# Antibody substitutions against a TetR family regulator

Target, a TetR family transcriptional regulator from the Sinorhizobium/Ensifer group (residues unprefixed): MLRHYEQANTILPDGIKLLDEVFTEILTDKGLPRDCEAAARIATALFSIYLSGVRERDRLRQMVEVG

Starting antibody Fv (heavy chain H: and light chain L:, each numbered sequentially): VH: EVQLVESGGGLVQPGGSLRLSCAASGFDLKYYNIHWVRQAPGKGLEWVASILPVFDLRSYADSVKGRFTISADTSKNTAYLQMNSLRAEDTAVYYCARAQFINEGPYTLSEYIDYWGQGTLVTVSS VL: DIQMTQSPSSLSASVGDRVTITCRASQSIYSSVAWYQQKPGKAPKLLIYSDSTLQSGVPSRFSGSRSGTDFTLTISSLQPEDFATYYCQQSGYTIGTLTFGQGTKVEIK

Structure prediction before any mutation:
Amino acid sequence: MLRHYEQANTILPDGIKLLDEVFTEILTDKGLPRDCEAAARIATALFSIYLSGVRERDRLRQMVEVG
Amino acid sequence: EVQLVESGGGLVQPGGSLRLSCAASGFDLKYYNIHWVRQAPGKGLEWVASILPVFDLRSYADSVKGRFTISADTSKNTAYLQMNSLRAEDTAVYYCARAQFINEGPYTLSEYIDYWGQGTLVTVSS
Amino acid sequence: DIQMTQSPSSLSASVGDRVTITCRASQSIYSSVAWYQQKPGKAPKLLIYSDSTLQSGVPSRFSGSRSGTDFTLTISSLQPEDFATYYCQQSGYTIGTLTFGQGTKVEIK
Repeated sequence: MLRHYEQANTILPDGIKLLDEVFTEILTDKGLPRDCEAAARIATALFSIYLSGVRERDRLRQMVEVG
Repeated sequence: EVQLVESGGGLVQPGGSLRLSCAASGFDLKYYNIHWVRQAPGKGLEWVASILPVFDLRSYADSVKGRFTISADTSKNTAYLQMNSLRAEDTAVYYCARAQFINEGPYTLSEYIDYWGQGTLVTVSS
Repeated sequence: DIQMTQSPSSLSASVGDRVTITCRASQSIYSSVAWYQQKPGKAPKLLIYSDSTLQSGVPSRFSGSRSGTDFTLTISSLQPEDFATYYCQQSGYTIGTLTFGQGTKVEIK
């Protein structure tokens, strides 16, 4: 039995996991460690873009790289 | 079942150090903002620090900056609070807490705590 | 830096009373408020998030509302198990920062 469970505006773990996947790709391409200042800025930017409504992997990556 | 279990509290002299642990079960700690919130005897709740382990994003209250370090070991599903240079005013029950994020609209994020641990007592006294 | 001023700091009430607790933010912000209940010797428990959404399992006698920078928790008909301390909480601008009100203790009259 599946229930439609809606919590308005709560960011579910799957959304955070998508952001982690994009983040990991960017860090790998840039050769950055996860615990550096540049990585923290990338993570914050990804959050901001996600909050603006962008949910698609390629678009998230494209938009953070323009910034 | 979601659980958070704090450990590592005890009696310590001023200037001493303690390391608190928060063992999480029933969820992957990596993807949640994990908070430490303390409560001095007879007082209210005071936020201390947070970590979002997946991004290693850390925040600290001004009262603990430079003295406390929050960290996580995602392979053990555990968060930590290293407390150095302890003072009498750090005496409190320390709670570990899991937060959910709320998207409030463009560039606005809120959090709420959906699960709390039982707390661990830290007493700083000579 | 958002400060939350909670009022009253304590109140006495009887079973069946309507109880209202107010939390005021020091600045106009868009983030929502959560409310917690804490009984002596116990960890806090989430009651309400996103200003007015009841957490699963919380009785419908609890309600929350927002008017500008004023946030209100109402207990429509106080029950014996509702004697506790209540805290409001708001998020800061930086991810992970939280602010609590100082608490409101609800006691038996």

All structures and outcomes described here were predicted computationally, and none was measured in an experiment.

## H:D56P

In CDR-H2, H:D56 only grazed the target loop residues R34 and D35. Replacing it with proline was expected to enhance affinity, and this mutant became the parent sequence. The proline merely brushed R34, while neighboring H:F55 gained a backbone hydrogen bond to R34 and lost contact with D20. Removing a negative charge near D35 may have helped.

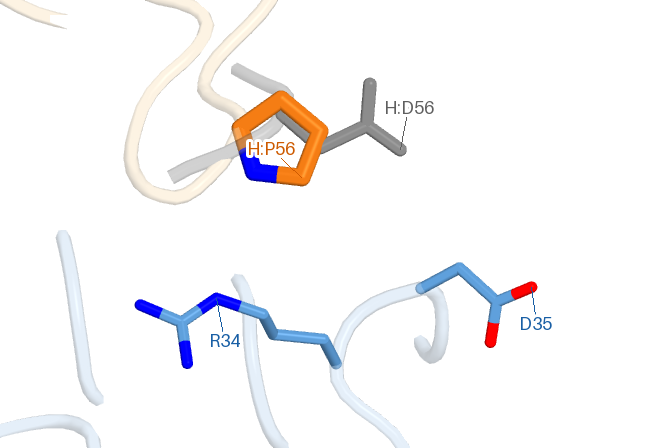
H:D56P near R34 and D35, with the old side chain in gray, the new one in orange and target residues in blue. Only one of the repeated predictions is pictured each time, with dashes for its possible hydrogen bonds; a bond that most other predictions lack is treated as absent in the text.

## H:F55W

H:F55 rested against the helical residues L19, F23 and A43. The predicted effect of tryptophan was strongly negative. The larger ring reached F47 but gave up L19, while the H:K30 salt bridge to D20 and the H:L57 contact with A43 disappeared. The indole probably fitted this hydrophobic site poorly and disturbed its neighbors.

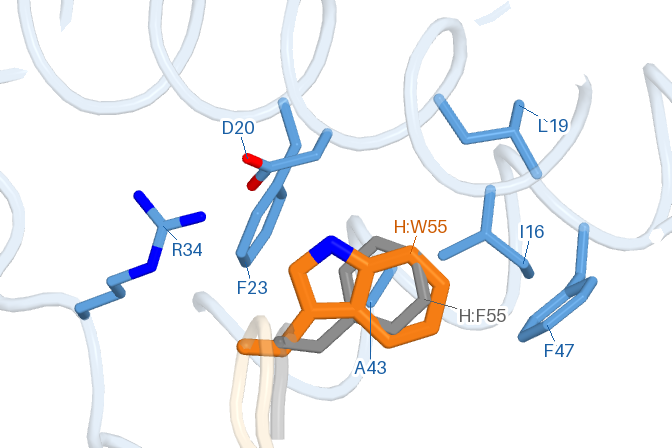
H:F55W among I16, L19, D20, F23, R34, A43 and F47.

## H:N103Y

In CDR-H3, H:N103 made a main-chain hydrogen bond with N9 and touched I11 and L51. Tyrosine left predicted affinity about the same and was not kept. It preserved the N9 bond and L51 contact, added a hydrogen bond to the L51 backbone, and lost I11. These changes may have offset one another.

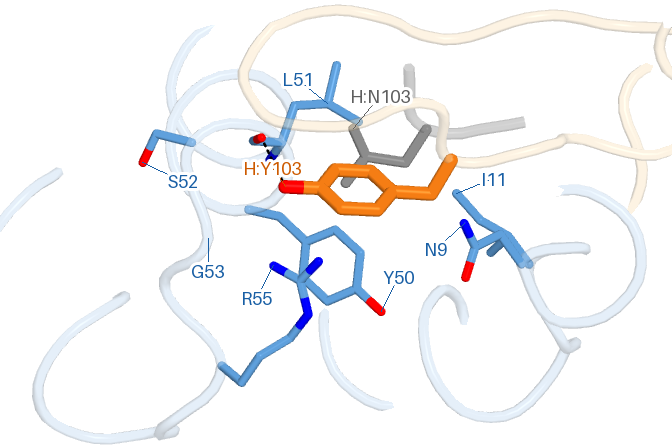
H:N103Y with N9, I11, L51 and R55 among the surrounding target residues.

## H:F55M

Methionine next replaced the phenylalanine lying against L19, F23 and A43. This mutant was expected to reduce affinity. L19 was again lost, as were the H:K30 salt bridge and CDR-H3 contacts with S48 and L51. A flexible chain, though hydrophobic, apparently filled the site less well than a flat ring.

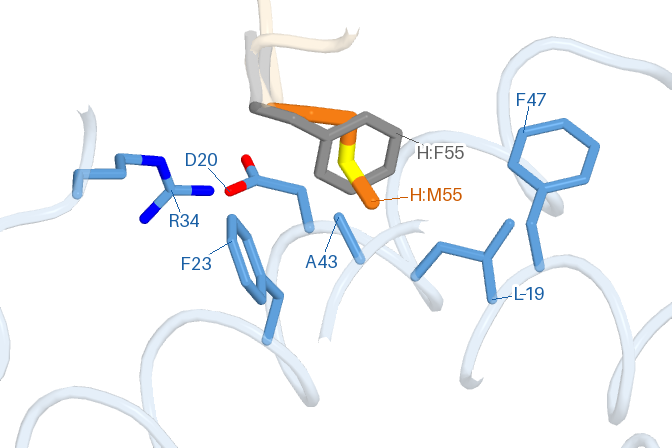
H:F55M beside L19, D20, F23, R34, A43 and F47.

## H:L52P/H:L109H

H:L52 in CDR-H2 touched F47, and H:L109 in CDR-H3 covered F47 and L51. Together, the substitutions had a large negative predicted effect. Proline retained F47, but histidine held only L51. CDR-H2 contacts also shifted: H:F55 gained F47 but lost its R34 bond, and H:P56 met F23 and A40. Proline may have distorted the loop, or histidine may have been too polar for the patch; their effects were not separated.

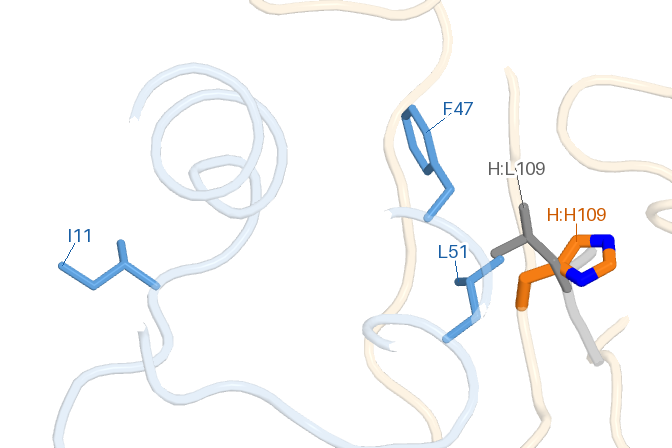
H:L109H next to I11, F47 and L51.

## H:F55L/H:Y107W

This mutant changed H:F55, which contacted L19, F23 and A43, and CDR-H3 residue H:Y107, which lay against S48 and S52. The pair was expected to reduce affinity. Tryptophan kept both serine contacts and added a main-chain bond with L51. Leucine missed L19, while H:L52 lost F47 and H:L57 lost A43. The loss of L19 echoed the earlier H:F55 mutants, although tryptophan could also have contributed to the outcome.

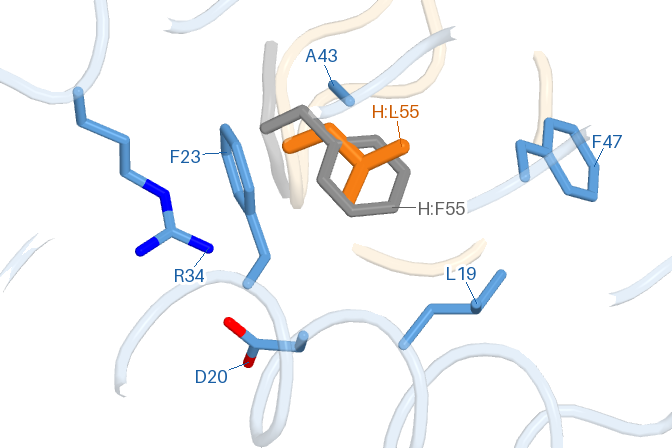
H:F55L with L19, D20, F23, R34, A43 and F47.

## H:T108V

H:T108 in CDR-H3 had no persistent contact with the target. For valine, the predicted effect was positive, and the mutant became the parent sequence. Valine made no lasting contact either, but H:N103 gained a hydrogen bond to R55, and H:Y107 traded its S48 contact for a main-chain bond with L51. The benefit was presumably indirect, through the conformation of the loop.

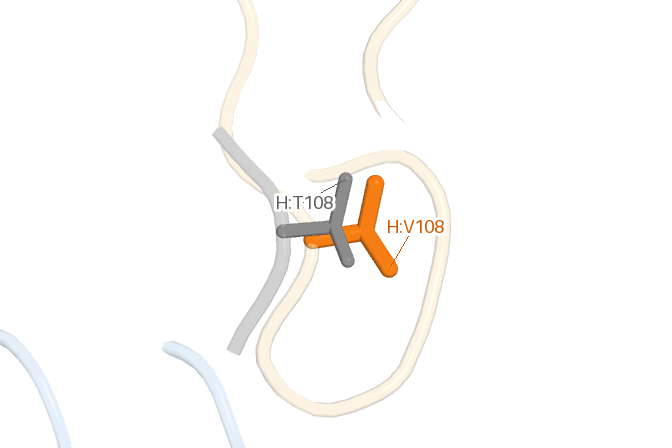
H:T108V, with no target residue close enough to be drawn.

## H:N103E/L:I95V

H:N103 now touched I11 and L51 and hydrogen-bonded to R55 and the L51 backbone, while L:I95 in CDR-L3 met F47. The double substitution was expected to reduce affinity. Valine still reached F47. Glutamate formed a salt bridge with R55 and a main-chain bond with N9, but lost L51 entirely. The new charge pair may not have repaid that loss, though this mutant alone could not assign the cause.

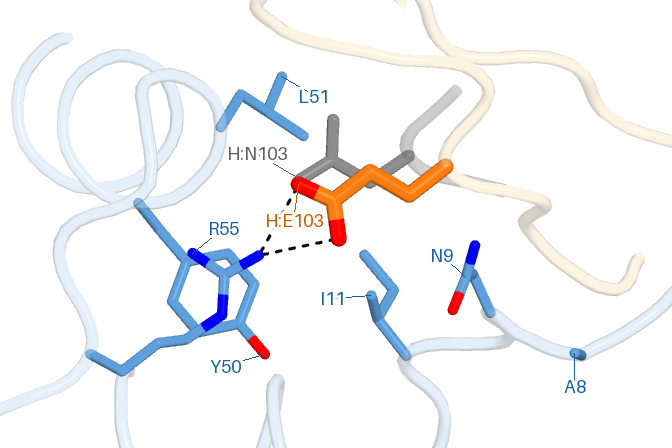
H:N103E near A8, N9, I11, Y50, L51 and R55.

## L:Y30S

L:Y30 in CDR-L1 made no lasting contact with the target. The predicted effect of serine was neutral, so the parent sequence stayed. Serine was equally uninvolved, suggesting that this position lay outside the interface.

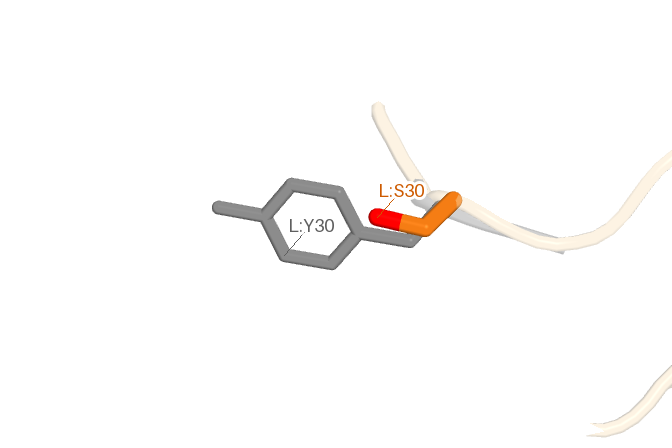
L:Y30S, with no target residue within drawing range.

## L:I95V

The isoleucine touching F47 was now shortened to valine by itself. Predicted affinity hardly changed, and the substitution was not retained. Valine kept F47, although H:Y32 lost L12. This tolerance pointed to H:N103E as the likelier liability in the earlier pair.

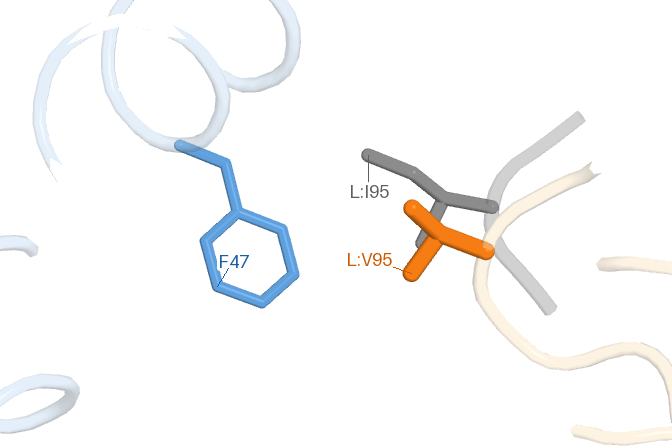
L:I95V beside F47.

## H:P56F

In the parent sequence, H:P56 rested on D35. Phenylalanine was expected to leave affinity about the same and was not adopted. It contacted R34 and D35, and H:F55 gained I16 and D20. That such different side chains performed alike suggested that the earlier gain came from removing aspartate more than from proline's rigidity.

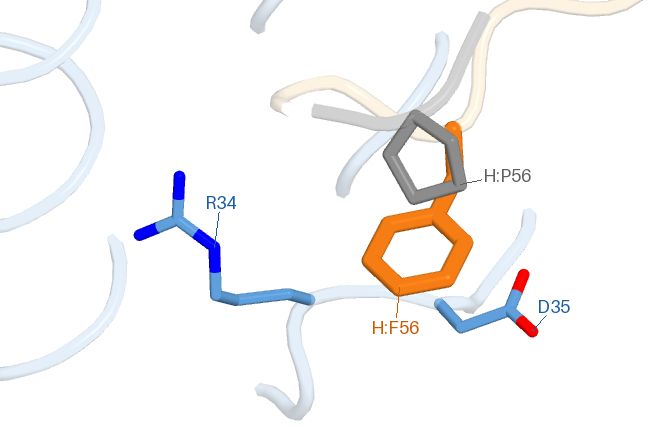
H:P56F against R34 and D35.

## H:Y107G

H:Y107 touched S52 and shared a main-chain hydrogen bond with L51. Removing its side chain had no clear predicted effect, and the parent sequence was kept. Glycine preserved the L51 bond, while H:F101 lost I16. The tyrosine ring therefore seemed dispensable.

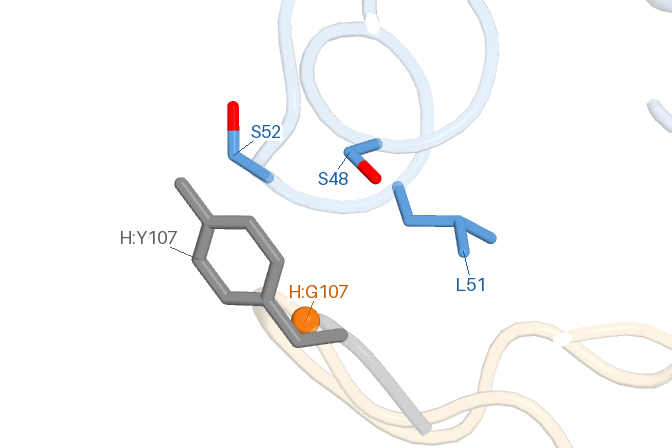
H:Y107G alongside S48, L51 and S52.

## H:P106L

H:P106 in CDR-H3 lay in only marginal contact with L51 and S52. With leucine, predicted affinity was essentially unchanged, so proline stayed. Leucine just skimmed L51, and H:Y107 regained S48. The position was probably too peripheral for extra hydrophobic bulk to matter.

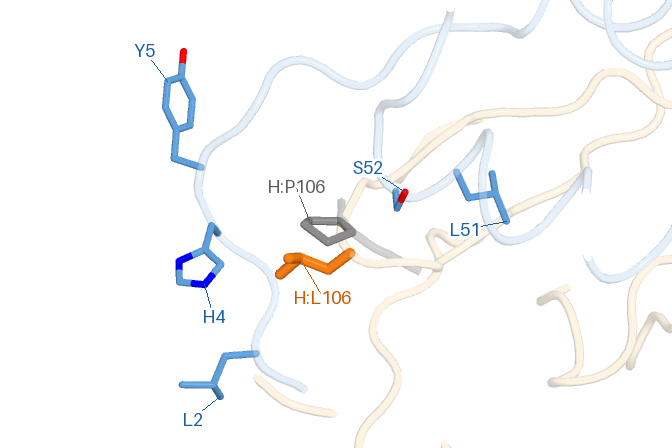
H:P106L near L2, H4, Y5, L51 and S52.

## H:F55D/H:I102H

H:F55 sat against L19, F23 and A43, whereas H:I102 in CDR-H3 only brushed N9 and I11. These substitutions were expected to reduce affinity sharply. The mutant could not be placed reliably on the target, so its contacts were unknown. Putting a carboxylate in a hydrophobic site near D20 was a plausible cause, but a contribution from histidine could not be excluded.

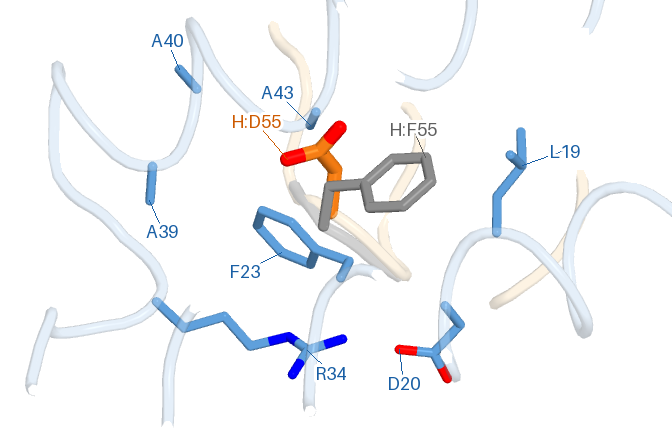
H:F55D laid onto the parent's pose, with L19, D20, F23, R34, A39, A40 and A43.

## H:Y32H/L:T94S

H:Y32 in CDR-H1 contacted L12, while L:T94 in CDR-L3 had no persistent partner on the target. The predicted effect was positive, and both substitutions entered the parent sequence. Histidine only grazed P13, and serine stayed clear of the target. H:Y107 gained S48, but H:F101 lost L12 and I16. These contacts did not explain the improvement, and neither substitution was tested alone.

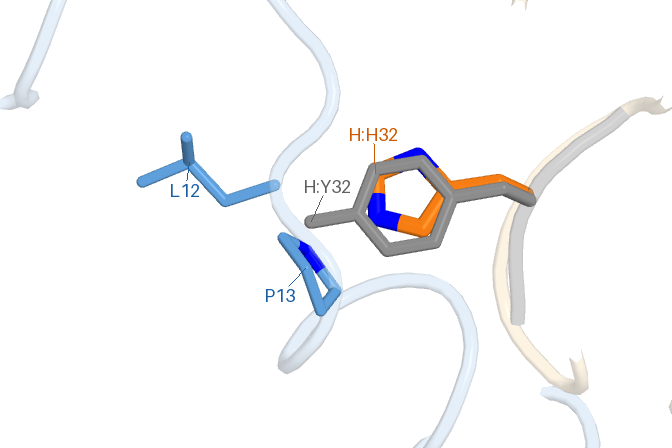
H:Y32H next to L12 and P13.

## H:Y107S/L:I95F

H:Y107 touched S48 and S52 and bonded to L51 through its backbone; L:I95 met F47. This mutant was expected to enhance affinity and became the parent sequence. Serine made only glancing contact with S48 and L51, while phenylalanine lay against F47. H:F55 gained D20 and F47, and H:Q100 gained T10, although H:N103 lost its hydrogen bonds to L51 and R55. Aromatic packing on F47 may have helped, but the gain could be credited only to the pair.

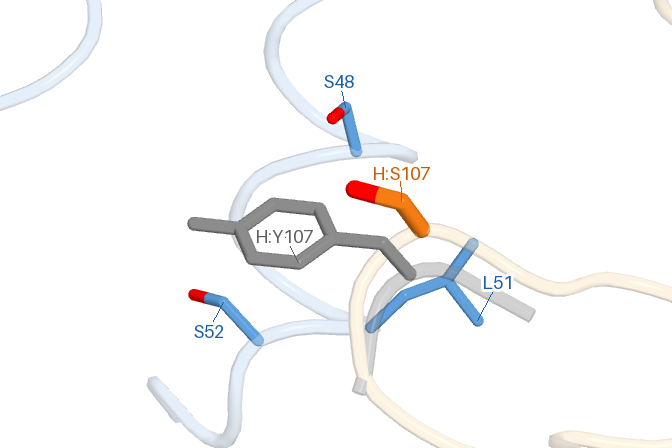
H:Y107S beside S48, L51 and S52.

## H:F101W

In CDR-H3, H:F101 contacted I11, I16 and F47 and made a main-chain hydrogen bond with I11. For tryptophan, the predicted effect was strongly negative. It kept all those interactions, but H:F55 lost D20 and F47, and H:I102 lost N9. The larger ring probably crowded the interface and displaced other residues.

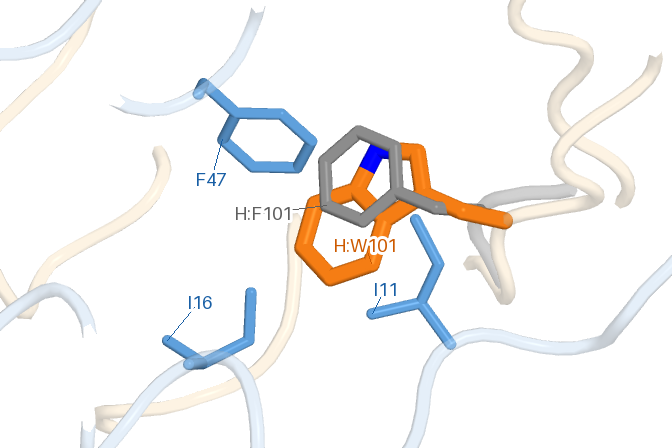
H:F101W among I11, I16 and F47.

## The resulting design

The best design combined H:Y32H/H:D56P/H:Y107S/H:T108V/L:T94S/L:I95F. Its interface was modelled with confidence, and its predicted affinity was far higher than that of the starting antibody.

Final sequence: VH: EVQLVESGGGLVQPGGSLRLSCAASGFDLKYHNIHWVRQAPGKGLEWVASILPVFPLRSYADSVKGRFTISADTSKNTAYLQMNSLRAEDTAVYYCARAQFINEGPSVLSEYIDYWGQGTLVTVSS VL: DIQMTQSPSSLSASVGDRVTITCRASQSIYSSVAWYQQKPGKAPKLLIYSDSTLQSGVPSRFSGSRSGTDFTLTISSLQPEDFATYYCQQSGYSFGTLTFGQGTKVEIK

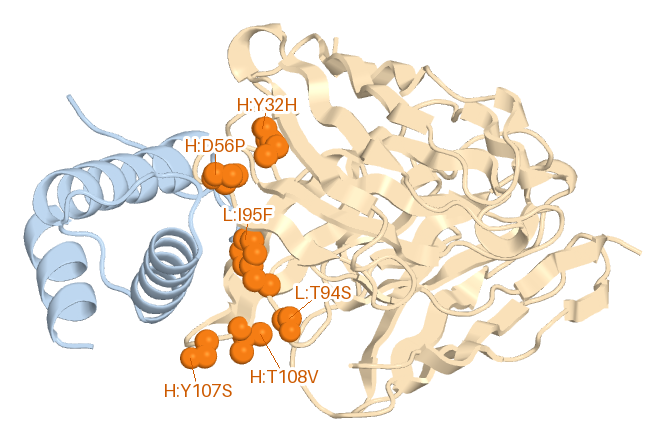
The final complex, with the target in pale blue, the binder in pale orange and the side chains that differ from the start as orange spheres.

## What the predictions favored for this target

The predictions favored close hydrophobic packing on the target's helices. H:F55 covered L19, D20, F23, A43 and F47, and every mutant that replaced it was expected to reduce affinity. H:L52, H:F101, H:L109 and L:F95 also converged on F47, with H:L57 on A40 and A43 and H:Y31 on P13, I16 and K17. Phenylalanine was preferred to tryptophan at both H:55 and H:101, whereas L:95 accepted aliphatic or aromatic side chains.

Polar interactions flanked this core. The backbones of H:F101 and H:N103 paired with I11 and N9, H:N103 also bonded to E6, and H:Y112 to T10. At the other loop, the backbones of H:V54 and H:F55 bonded to R34, and H:R58 formed a salt bridge with D35. Uncharged residues were favored at H:56 and, less certainly, H:103. Valine was preferred to threonine at H:108 despite making no steady contact, while L:30, H:106 and H:107 tolerated change.

The predictions argued against enlarging the core phenylalanines, making H:55 aliphatic, or placing an acid beside D35. Paired substitutions also cautioned against charge at H:55 and against combining proline at H:52 with histidine at H:109.